# Fitting a minibinder to spore protease YyaC

This site on the bacterial spore protease YyaC poses a mixed chemical problem. Oily side chains lie among charged and polar groups, so a binder has to cover the former while leaving the latter with partners. The binder here is a 63-residue miniprotein with three helices. Every structure and outcome below is a computed prediction, unchecked by experiment.

Target sequence: MVENFSVDSSEPLAYIKICNYLFSELQPIILENRPIIFVCIGTDRSTGDSLGPLIGYKLKYLCKGKIHIYGSLENPIHAKNLSDVLNKINLAFKNPYIIAIDSCLGKINNIGKIYISKRSLTPGLALNKDLPPVGNMSILGIVNISGNFEFLVLQNTRLYMVMQLADIISKGIYHFSLKYNKVYSYDNLKDI

Starting binder: QEPLTPEEEREAAALTAEFRAAFARGVGLSEWRPRTREELLRRGVPESRVTRLLISVIQALAR

Folding the sequences together gives this model.
């Protein structure tokens, strides 16, 4: 079984746990000096679908070097453009490692939890399931309860819950990016 | 993830110091790492130990 990582967004040091998990699990990628691309999936058309775009918005100007962020409030990634965005990423980067970020619905006891898996993500809780899997790793934030009427649930999801998840995930990614870019700085000798 | 033995910790620290010296002489990590990997393998260090040692170097550089 591939290891599952989870943390409650309300836990002390939750973002540090995310950072440490990413840095530990991505050692082969760091050793190969591969670019890491976060693909933030979702739109701002409902609060429940806005997790990805909020994370992208928070990270837009913070992640540099080997870490790249796609998807934001201004430029959302959704079913209609996902394949085009993935194609552009694969053309722009040599051997990219892609991490998909999306919101998810789940059991009531799991609301506010963050899950990271070394598996591709089938995007969009409200999207057509015919879309191809995205990424080599996925980060999911549980924004509300799963069940009937999922579109309505996403529309009525509390913004506070989504913002709490976005803060913790974006801080985790930002601190991870600082660690990777510090390692990467040892390859930029010509800039000394 | 296996923890390093005390001997492996000393080896990783020595490799980290070697890299820092190489870096001061103008040798980057992407050049140093594959050379060092090949040298360790040639000396008979098992591949799994080489990988663990080099990961420990990367972790030290990230601090």
């Amino acid at each position: 079984m591939v290891e599952n990582f989870s943390v409650d967004s309300s836990e002390p040091l939750a973002y540090i746990k995310i950072c440490n998990y990413l840095f530990s699990e991505l050692q082969p990628i760091i050793l190969e000096n591969r670019p890491i691309i976060f693909v933030c999936i979702g739109t701002d058309r409902s609060t429940g679908d806005s997790l990805g775009p909020l994370i992208g918005y928070k990270l837009k100007y913070l992640c540099k070097g080997k870490i790249h962020i796609y998807g934001s409030l201004e430029n959302p990634i959704h079913a209609k453009n996902l394949s085009d965005v993935l194609n552009k990423i694969n053309l722009a980067f040599k051997n990219p490692y892609i991490i998909a970020i999306d919101s998810c619905l789940g059991k009531i006891n799991n609301i506010g939890k963050i899950y990271i898996s070394k598996r591709s993500l089938t995007p969009g809780l409200a999207l057509n399931k015919d879309l191809p899997p995205v990424g080599n790793m996925s980060i999911l934030g549980i924004v509300n309860i799963s069940g009937n009427f999922e579109f309505l649930v996403l529309q009525n999801t509390r913004l506070y819950m989504v913002m709490q998840l976005a803060d913790i995930i974006s801080k985790g990614i930002y601190h991870f990016s600082l660690k990777y870019n510090k390692v990467y700085s040892y390859d930029n000798l010509k800039d000394i | 993830q296996e923890p390093l033995t005390p001997e492996e910790e000393r080896e990783a620290a020595a490799l980290t110091a070697e890299f820092r010296a190489a870096f001061a002489r103008g040798v980057g990590l992407s050049e140093w790492r594959p050379r060092t990997r090949e040298e360790l393998l040639r000396r008979g260090v098992p591949e799994s130990r080489v990988t663990r040692l080099l990961i420990s170097v990367i972790q030290a550089l990230a601090r």

At the outset, binder F19, R20, F23, L29 and L61 gather around target Y186, and binder S30 hydrogen bonds to target D187. Binder I55, I58 and A62 lie against a helical patch formed by target F23, Q27, L31 and V183. Each trial makes replacements in the current lead, the best binder so far, beginning with the starting design.

## Trial 1

Q: Are R to V at position 20 and R to Y at position 63, taken together, bad news for binding?

A: Yes, predicted binding suffers. In helix 1, binder R20 hydrogen bonds to target Y186, which the short, nonpolar valine cannot do. At the binder's tail, position 63 loses its backbone hydrogen bond to target K182. Binder G26 gains a backbone bond to target N188, apparently too little to compensate. The starting design stays.

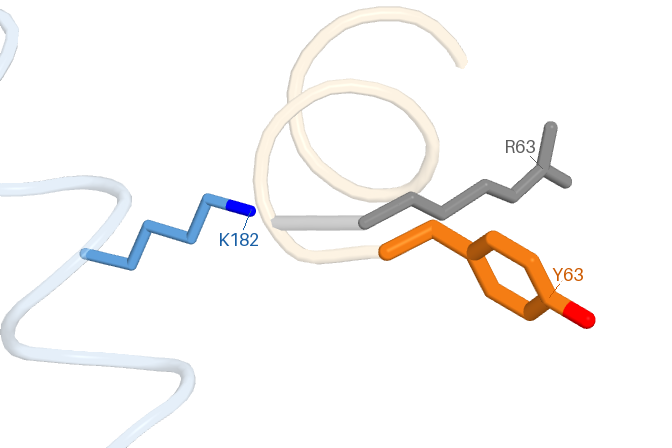
R to Y at position 63 near target K182, with the old side chain gray, the new one orange and the target's residues blue. Each close-up shows one of several predicted models, with close polar atoms joined by dashes; only those that persist from model to model count as bonds in the text.

## Trial 2

Q: True or false: F to Y at position 23, S to R at position 30, I to F at position 55 and Q to S at position 59 would boost affinity.

A: True, predicted affinity goes up, and all four are kept. In helix 3, binder F55 spreads across target F23, Q27 and L31, where isoleucine meets only Q27. In helix 2, binder R30 gives up serine's side-chain bond to target D187, but lies against that residue and hydrogen bonds to target N188. Binder Y23 still covers target Y186 and L189, and position 59 still just grazes target F23. Broader coverage may explain the gain, though the credit is shared.

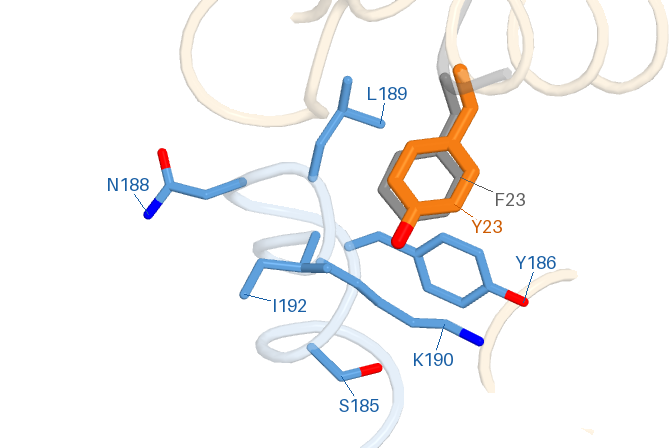
F to Y at position 23 beside target Y186, N188 and L189.

## Trial 3

Q: Would the variant with L to N at position 29 bind less well than the current lead?

A: No, it is predicted to bind about as well, and the lead stays. This residue in helix 2 keeps its packing and backbone hydrogen bond with target Y186, while a backbone bond to target D187 gives way to packing. Backbone bonding needs no oily side chain, which may be why asparagine is tolerated.

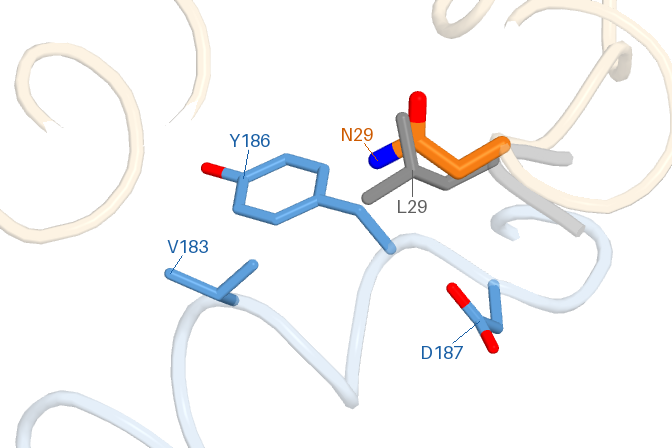
L to N at position 29 beside target V183, Y186 and D187.

## Trial 4

Q: Is G to T at position 28 harmful or helpful?

A: Helpful, according to the prediction, and it joins the lead. Glycine in this binder loop only brushes target Y186 and D187, whereas threonine rests against target D187 and L189. Binder Y23 also gains a hydrogen bond to the backbone of target N188, though binder R30 stops packing against target D187. A small side chain with both methyl and hydroxyl groups plausibly suits this half-oily, half-polar spot.

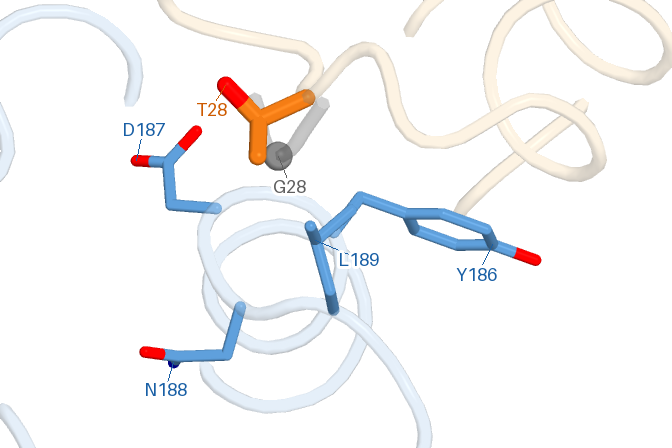
G to T at position 28 beside target Y186, D187, N188 and L189.

## Trial 5

Q: Is the combination of F to Y at position 19, G to S at position 26, L to M at position 29 and L to I at position 61 affinity-enhancing, affinity-reducing or neutral?

A: Strongly affinity-reducing in the prediction, so the lead stays. The variant has no reliable placement on the target, leaving no new contacts to read. In the lead, binder F19, L29 and L61 press on target Y186 from three different helices, and binder G26 grazes target L189. Even conservative replacements may add up when they surround the same ring.

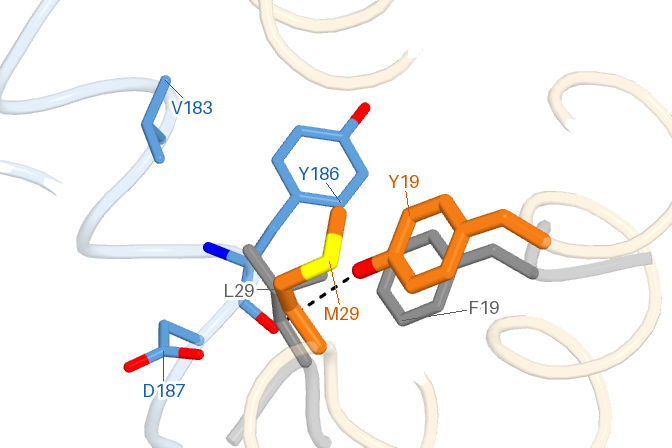
L to M at position 29 and F to Y at position 19 near target V183, Y186 and D187.

## Trial 6

Q: Is R to Q at position 63 bad news for binding?

A: No, it is neutral news: predicted binding holds level, and the lead is unchanged. The binder's last residue hydrogen bonds to target K182 through its backbone, which glutamine does too. Arginine's charge seems dispensable here.

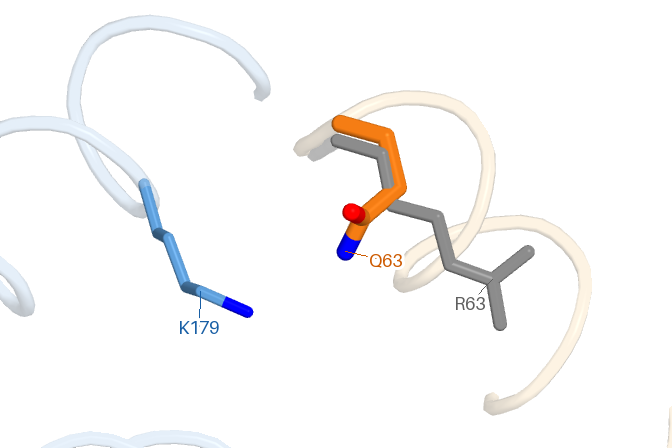
R to Q at position 63 near target K179.

## Trial 7

Q: True or false: Y to M at position 23 would boost the binder's affinity.

A: False; predicted affinity drops sharply, and tyrosine stays. Methionine still touches target Y186 but has no hydroxyl to bond with the backbone of target N188. Binder T28 also loses its hold on target L189. Tyrosine's rigid ring and polar tip probably help organize this edge of the interface.

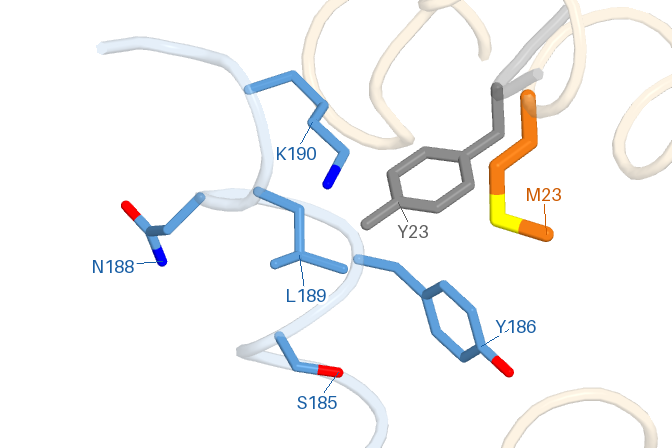
Y to M at position 23 beside target Y186, N188 and L189.

## Trial 8

Q: Would the variant with L to V at position 29 bind less well than the current lead?

A: Yes, much less well by prediction, so it is dropped. The contacts do not explain this: valine keeps the packing and backbone bond with target Y186 and adds packing on target D187. Unlike leucine and the tolerated asparagine, valine branches right beside the backbone, which may fit poorly in this part of helix 2.

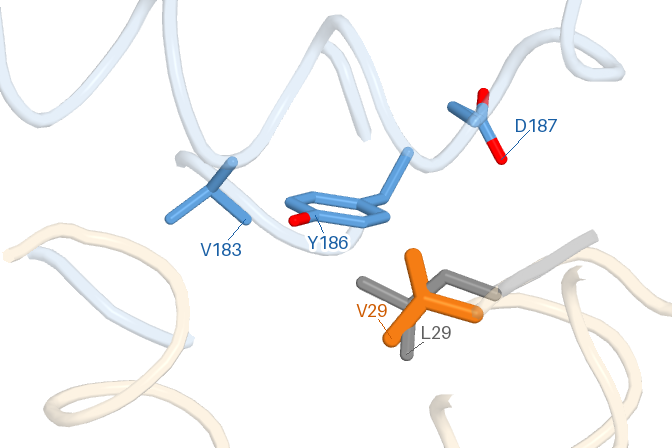
L to V at position 29 beside target V183, Y186 and D187.

## Trial 9

Q: Together, are R to K at position 30, R to M at position 33, F to L at position 55 and I to R at position 58 harmful or helpful?

A: Very harmful, the prediction suggests, and none is kept. Binder K30 lacks the salt bridge that arginine makes to target D187 in the lead. Binder R58 hydrogen bonds to target Q27 and touches target F23, but abandons the oily target L31 and V183, a poor setting for a charge. Positions 33 and 55 keep their partners, so suspicion falls on 30 and 58, without separating them.

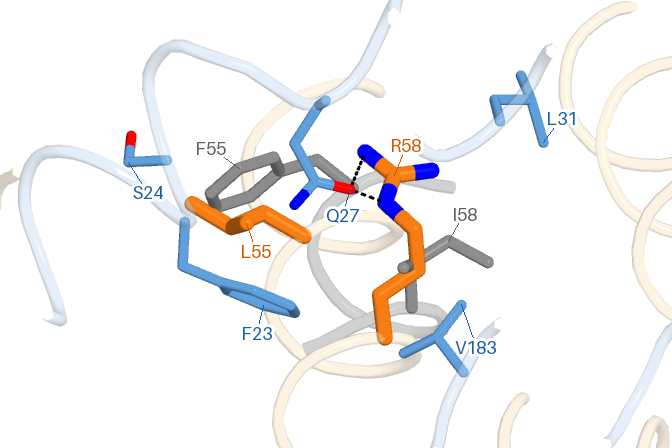
I to R at position 58 and F to L at position 55 near target F23, S24, Q27, L31 and V183.

## Trial 10

Q: How would you classify Y to Q at position 23, R to M at position 30, F to A at position 55 and R to K at position 63: affinity-enhancing, affinity-reducing or neutral?

A: Heavily affinity-reducing, as computed, and the lead stands. Binder Q23 loses the bond to target N188, and the uncharged M30 cannot form a salt bridge with target D187. Binder A55 scarcely reaches target Q27, while K63 keeps the backbone bond to target K182. New backbone bonds from binder L29 and L61 apparently cannot offset these losses.

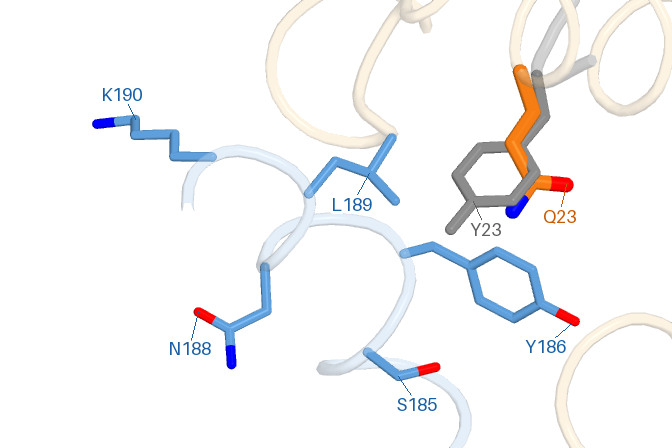
Y to Q at position 23 beside target Y186, N188 and L189.

## Trial 11

Q: Are L to F at position 29 and E to P at position 47 bad news for binding?

A: No, good news: predicted binding rises, and both enter the lead. Binder F29 retains the packing and backbone bond with target Y186, and its larger ring also reaches target V183. Binder L54 now meets target L31, and binder F55 shifts from target S24 to P28. Position 47 in helix 3 makes no lasting contact either way. The ring is the likelier contributor, but an indirect effect of proline remains possible.

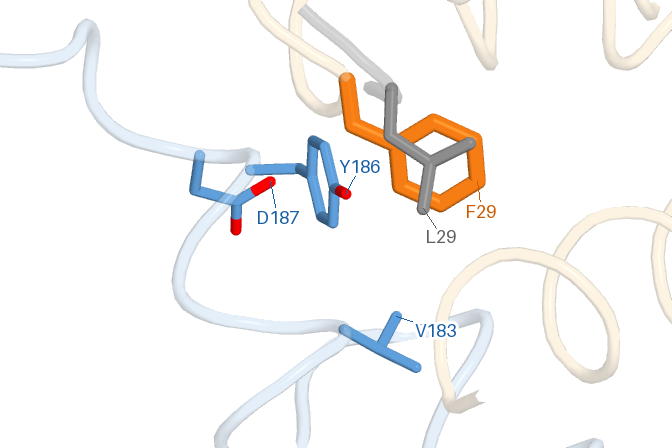
L to F at position 29 beside target V183, Y186 and D187.

## Trial 12

Q: True or false: R to K at position 20 with F to I at position 55 would boost affinity.

A: False; modelled affinity goes down, and the lead stays. Lysine keeps the charge but, like valine earlier, loses the hydrogen bond to target Y186. Binder I55 touches only target Q27, letting go of target P28 and L31, and binder F29, L54 and I58 each lose packing too. Arginine's reach and phenylalanine's breadth may both matter.

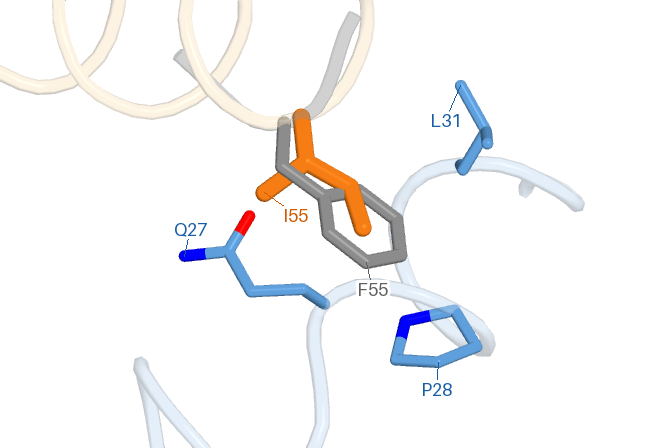
F to I at position 55 beside target Q27, P28 and L31.

## Trial 13

Q: Would a variant with R to H at position 20, L to P at position 54, S to T at position 59 and L to Y at position 61 bind less well than the current lead?

A: Yes, far less well in the prediction, and it is set aside. No dependable binding arrangement emerges. In the lead, binder R20 and L61 hold target Y186, binder L54 covers target L31, and binder S59 hydrogen bonds to target Q27. Proline within helix 3 is a natural suspect because it interrupts helical hydrogen bonding, but it is not tested alone.

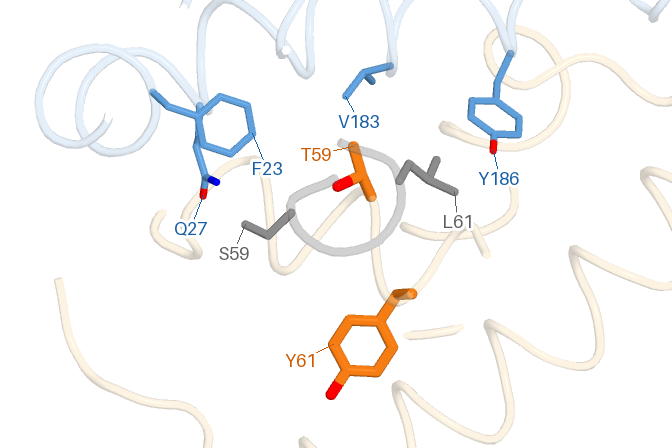
S to T at position 59 and L to Y at position 61, overlaid on the earlier design's pose near target F23, Q27, V183 and Y186.

## Trial 14

Q: Is the set of F to R at position 19, L to Q at position 54, F to L at position 55 and L to E at position 61 harmful or helpful?

A: Severely harmful, by prediction, so the lead is retained. The variant cannot be placed on the target with confidence. Charges replace the oily binder F19 and L61 around target Y186, while positions 54 and 55, which cover target L31, become polar and smaller respectively. Both halves of the hydrophobic contact are probably weakened.

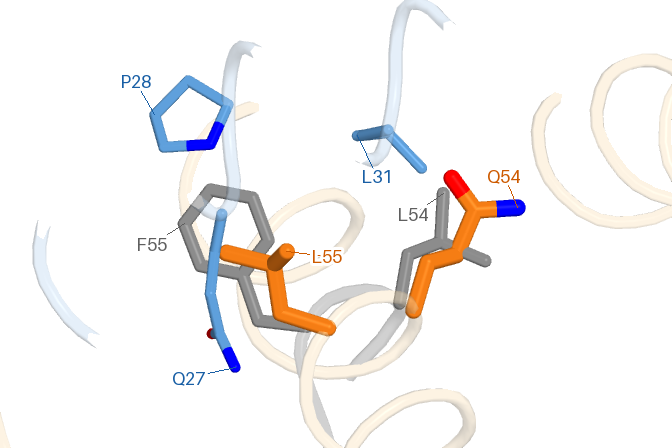
F to L at position 55 and L to Q at position 54, overlaid on the earlier design's pose near target Q27, P28 and L31.

## Trial 15

Q: Do G to R at position 26, R to V at position 33, P to A at position 34 and R to Q at position 63 make an affinity-enhancing, affinity-reducing or neutral variant?

A: Affinity-enhancing, as modelled, and all four carry forward. From the loop, binder R26 lays its long side chain on target L189 and I192, where glycine only skims L189. Binder Y23 also reaches target I192, and binder R30 meets target N33. In helix 2, binder V33 keeps the packing on target L31 but loses the hydrogen bond to its backbone. Binder A34 and Q63 make little or no contact. The wider footprint may explain the gain, though no replacement can claim it alone.

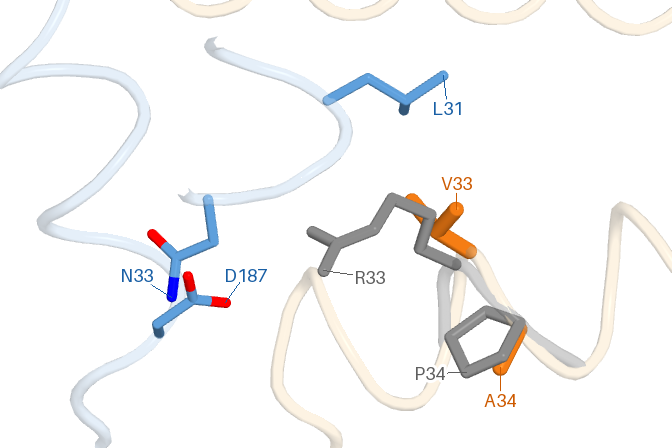
R to V at position 33 and P to A at position 34 near target L31, N33 and D187.

## Trial 16

Q: Are R to K at position 30 and I to N at position 58 bad news for binding?

A: Yes, predicted binding suffers badly, and neither is kept. Binder N58 gains a hydrogen bond to target Q27 and still touches L31, but uncovers target F23, I30 and V183. Binder K30 keeps only its backbone bond to target D187, losing the packing on that residue and target N33. As in trial 9, a polar bond seems poor payment for oily coverage, but lysine accompanies the change both times.

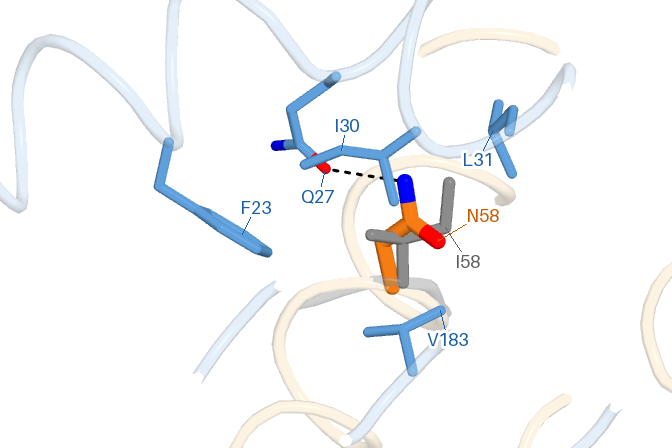
I to N at position 58 among target F23, Q27, I30, L31 and V183.

## Trial 17

Q: True or false: Y to W at position 23, T to L at position 28, F to Y at position 29 and F to Q at position 55 would boost affinity.

A: False; predicted affinity falls steeply, and the lead stays. No trustworthy complex is found. Binder positions 23, 28 and 29, which fit against the target stretch from V183 to I192, all grow and may crowd it. Position 55 meanwhile loses the ring that covers target Q27, P28 and L31. The individual effects cannot be separated.

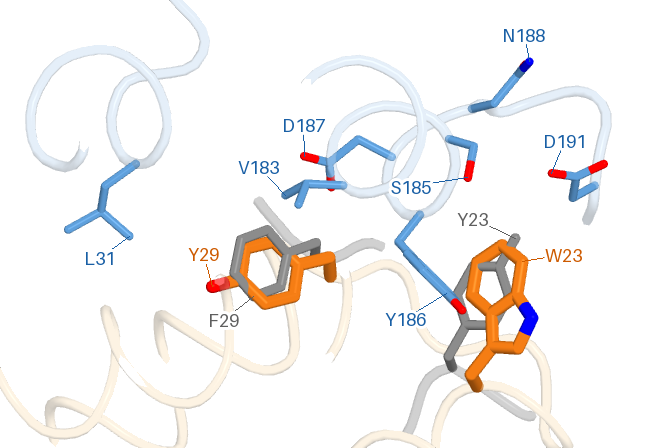
F to Y at position 29 and Y to W at position 23 near target V183, Y186, D187 and N188.

## The resulting design

The best design is the lead from trial 15, which also carries the replacements from trials 2, 4 and 11. It is predicted to bind far better than the starting design, with a confidently modelled interface.

Final binder: QEPLTPEEEREAAALTAEFRAAYARRVTFREWVARTREELLRRGVPPSRVTRLLFSVISALAQ

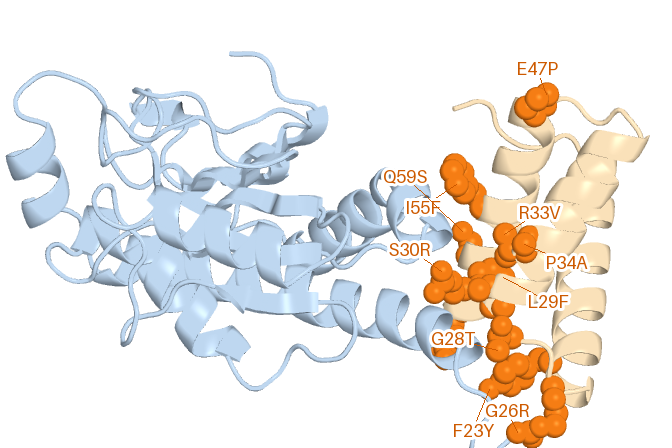
The whole final complex, with the target pale blue, the binder pale orange and side chains that differ from the start shown as orange spheres.

## What this target wants from a binder

The predictions favor enclosing target Y186 with oily side chains at binder positions 19, 29 and 61, plus a hydrogen bond from binder R20. Phenylalanine at 29 also reaches target V183. Tyrosine at 23 has the most direct support, combining a ring for packing with a hydroxyl for the backbone of target N188. Along the target's loop from D187 to I192, the favored binder has a small threonine at 28 and long arginines at 26 and 30.

On the helical patch around target L31, the predictions favor hydrophobic binder residues V33, L54, F55 and I58, with S59 bonding to target Q27 and A62 against target F23. Position 63 accepts either arginine or glutamine.

The clearest things to avoid are methionine at 23 and valine at 29, each very costly alone in the predictions. Evidence from combined replacements also argues against charged or polar residues at 58, charges at 19 and 61, a smaller side chain at 55, proline at 54, and lysine in place of arginine at 20 or 30.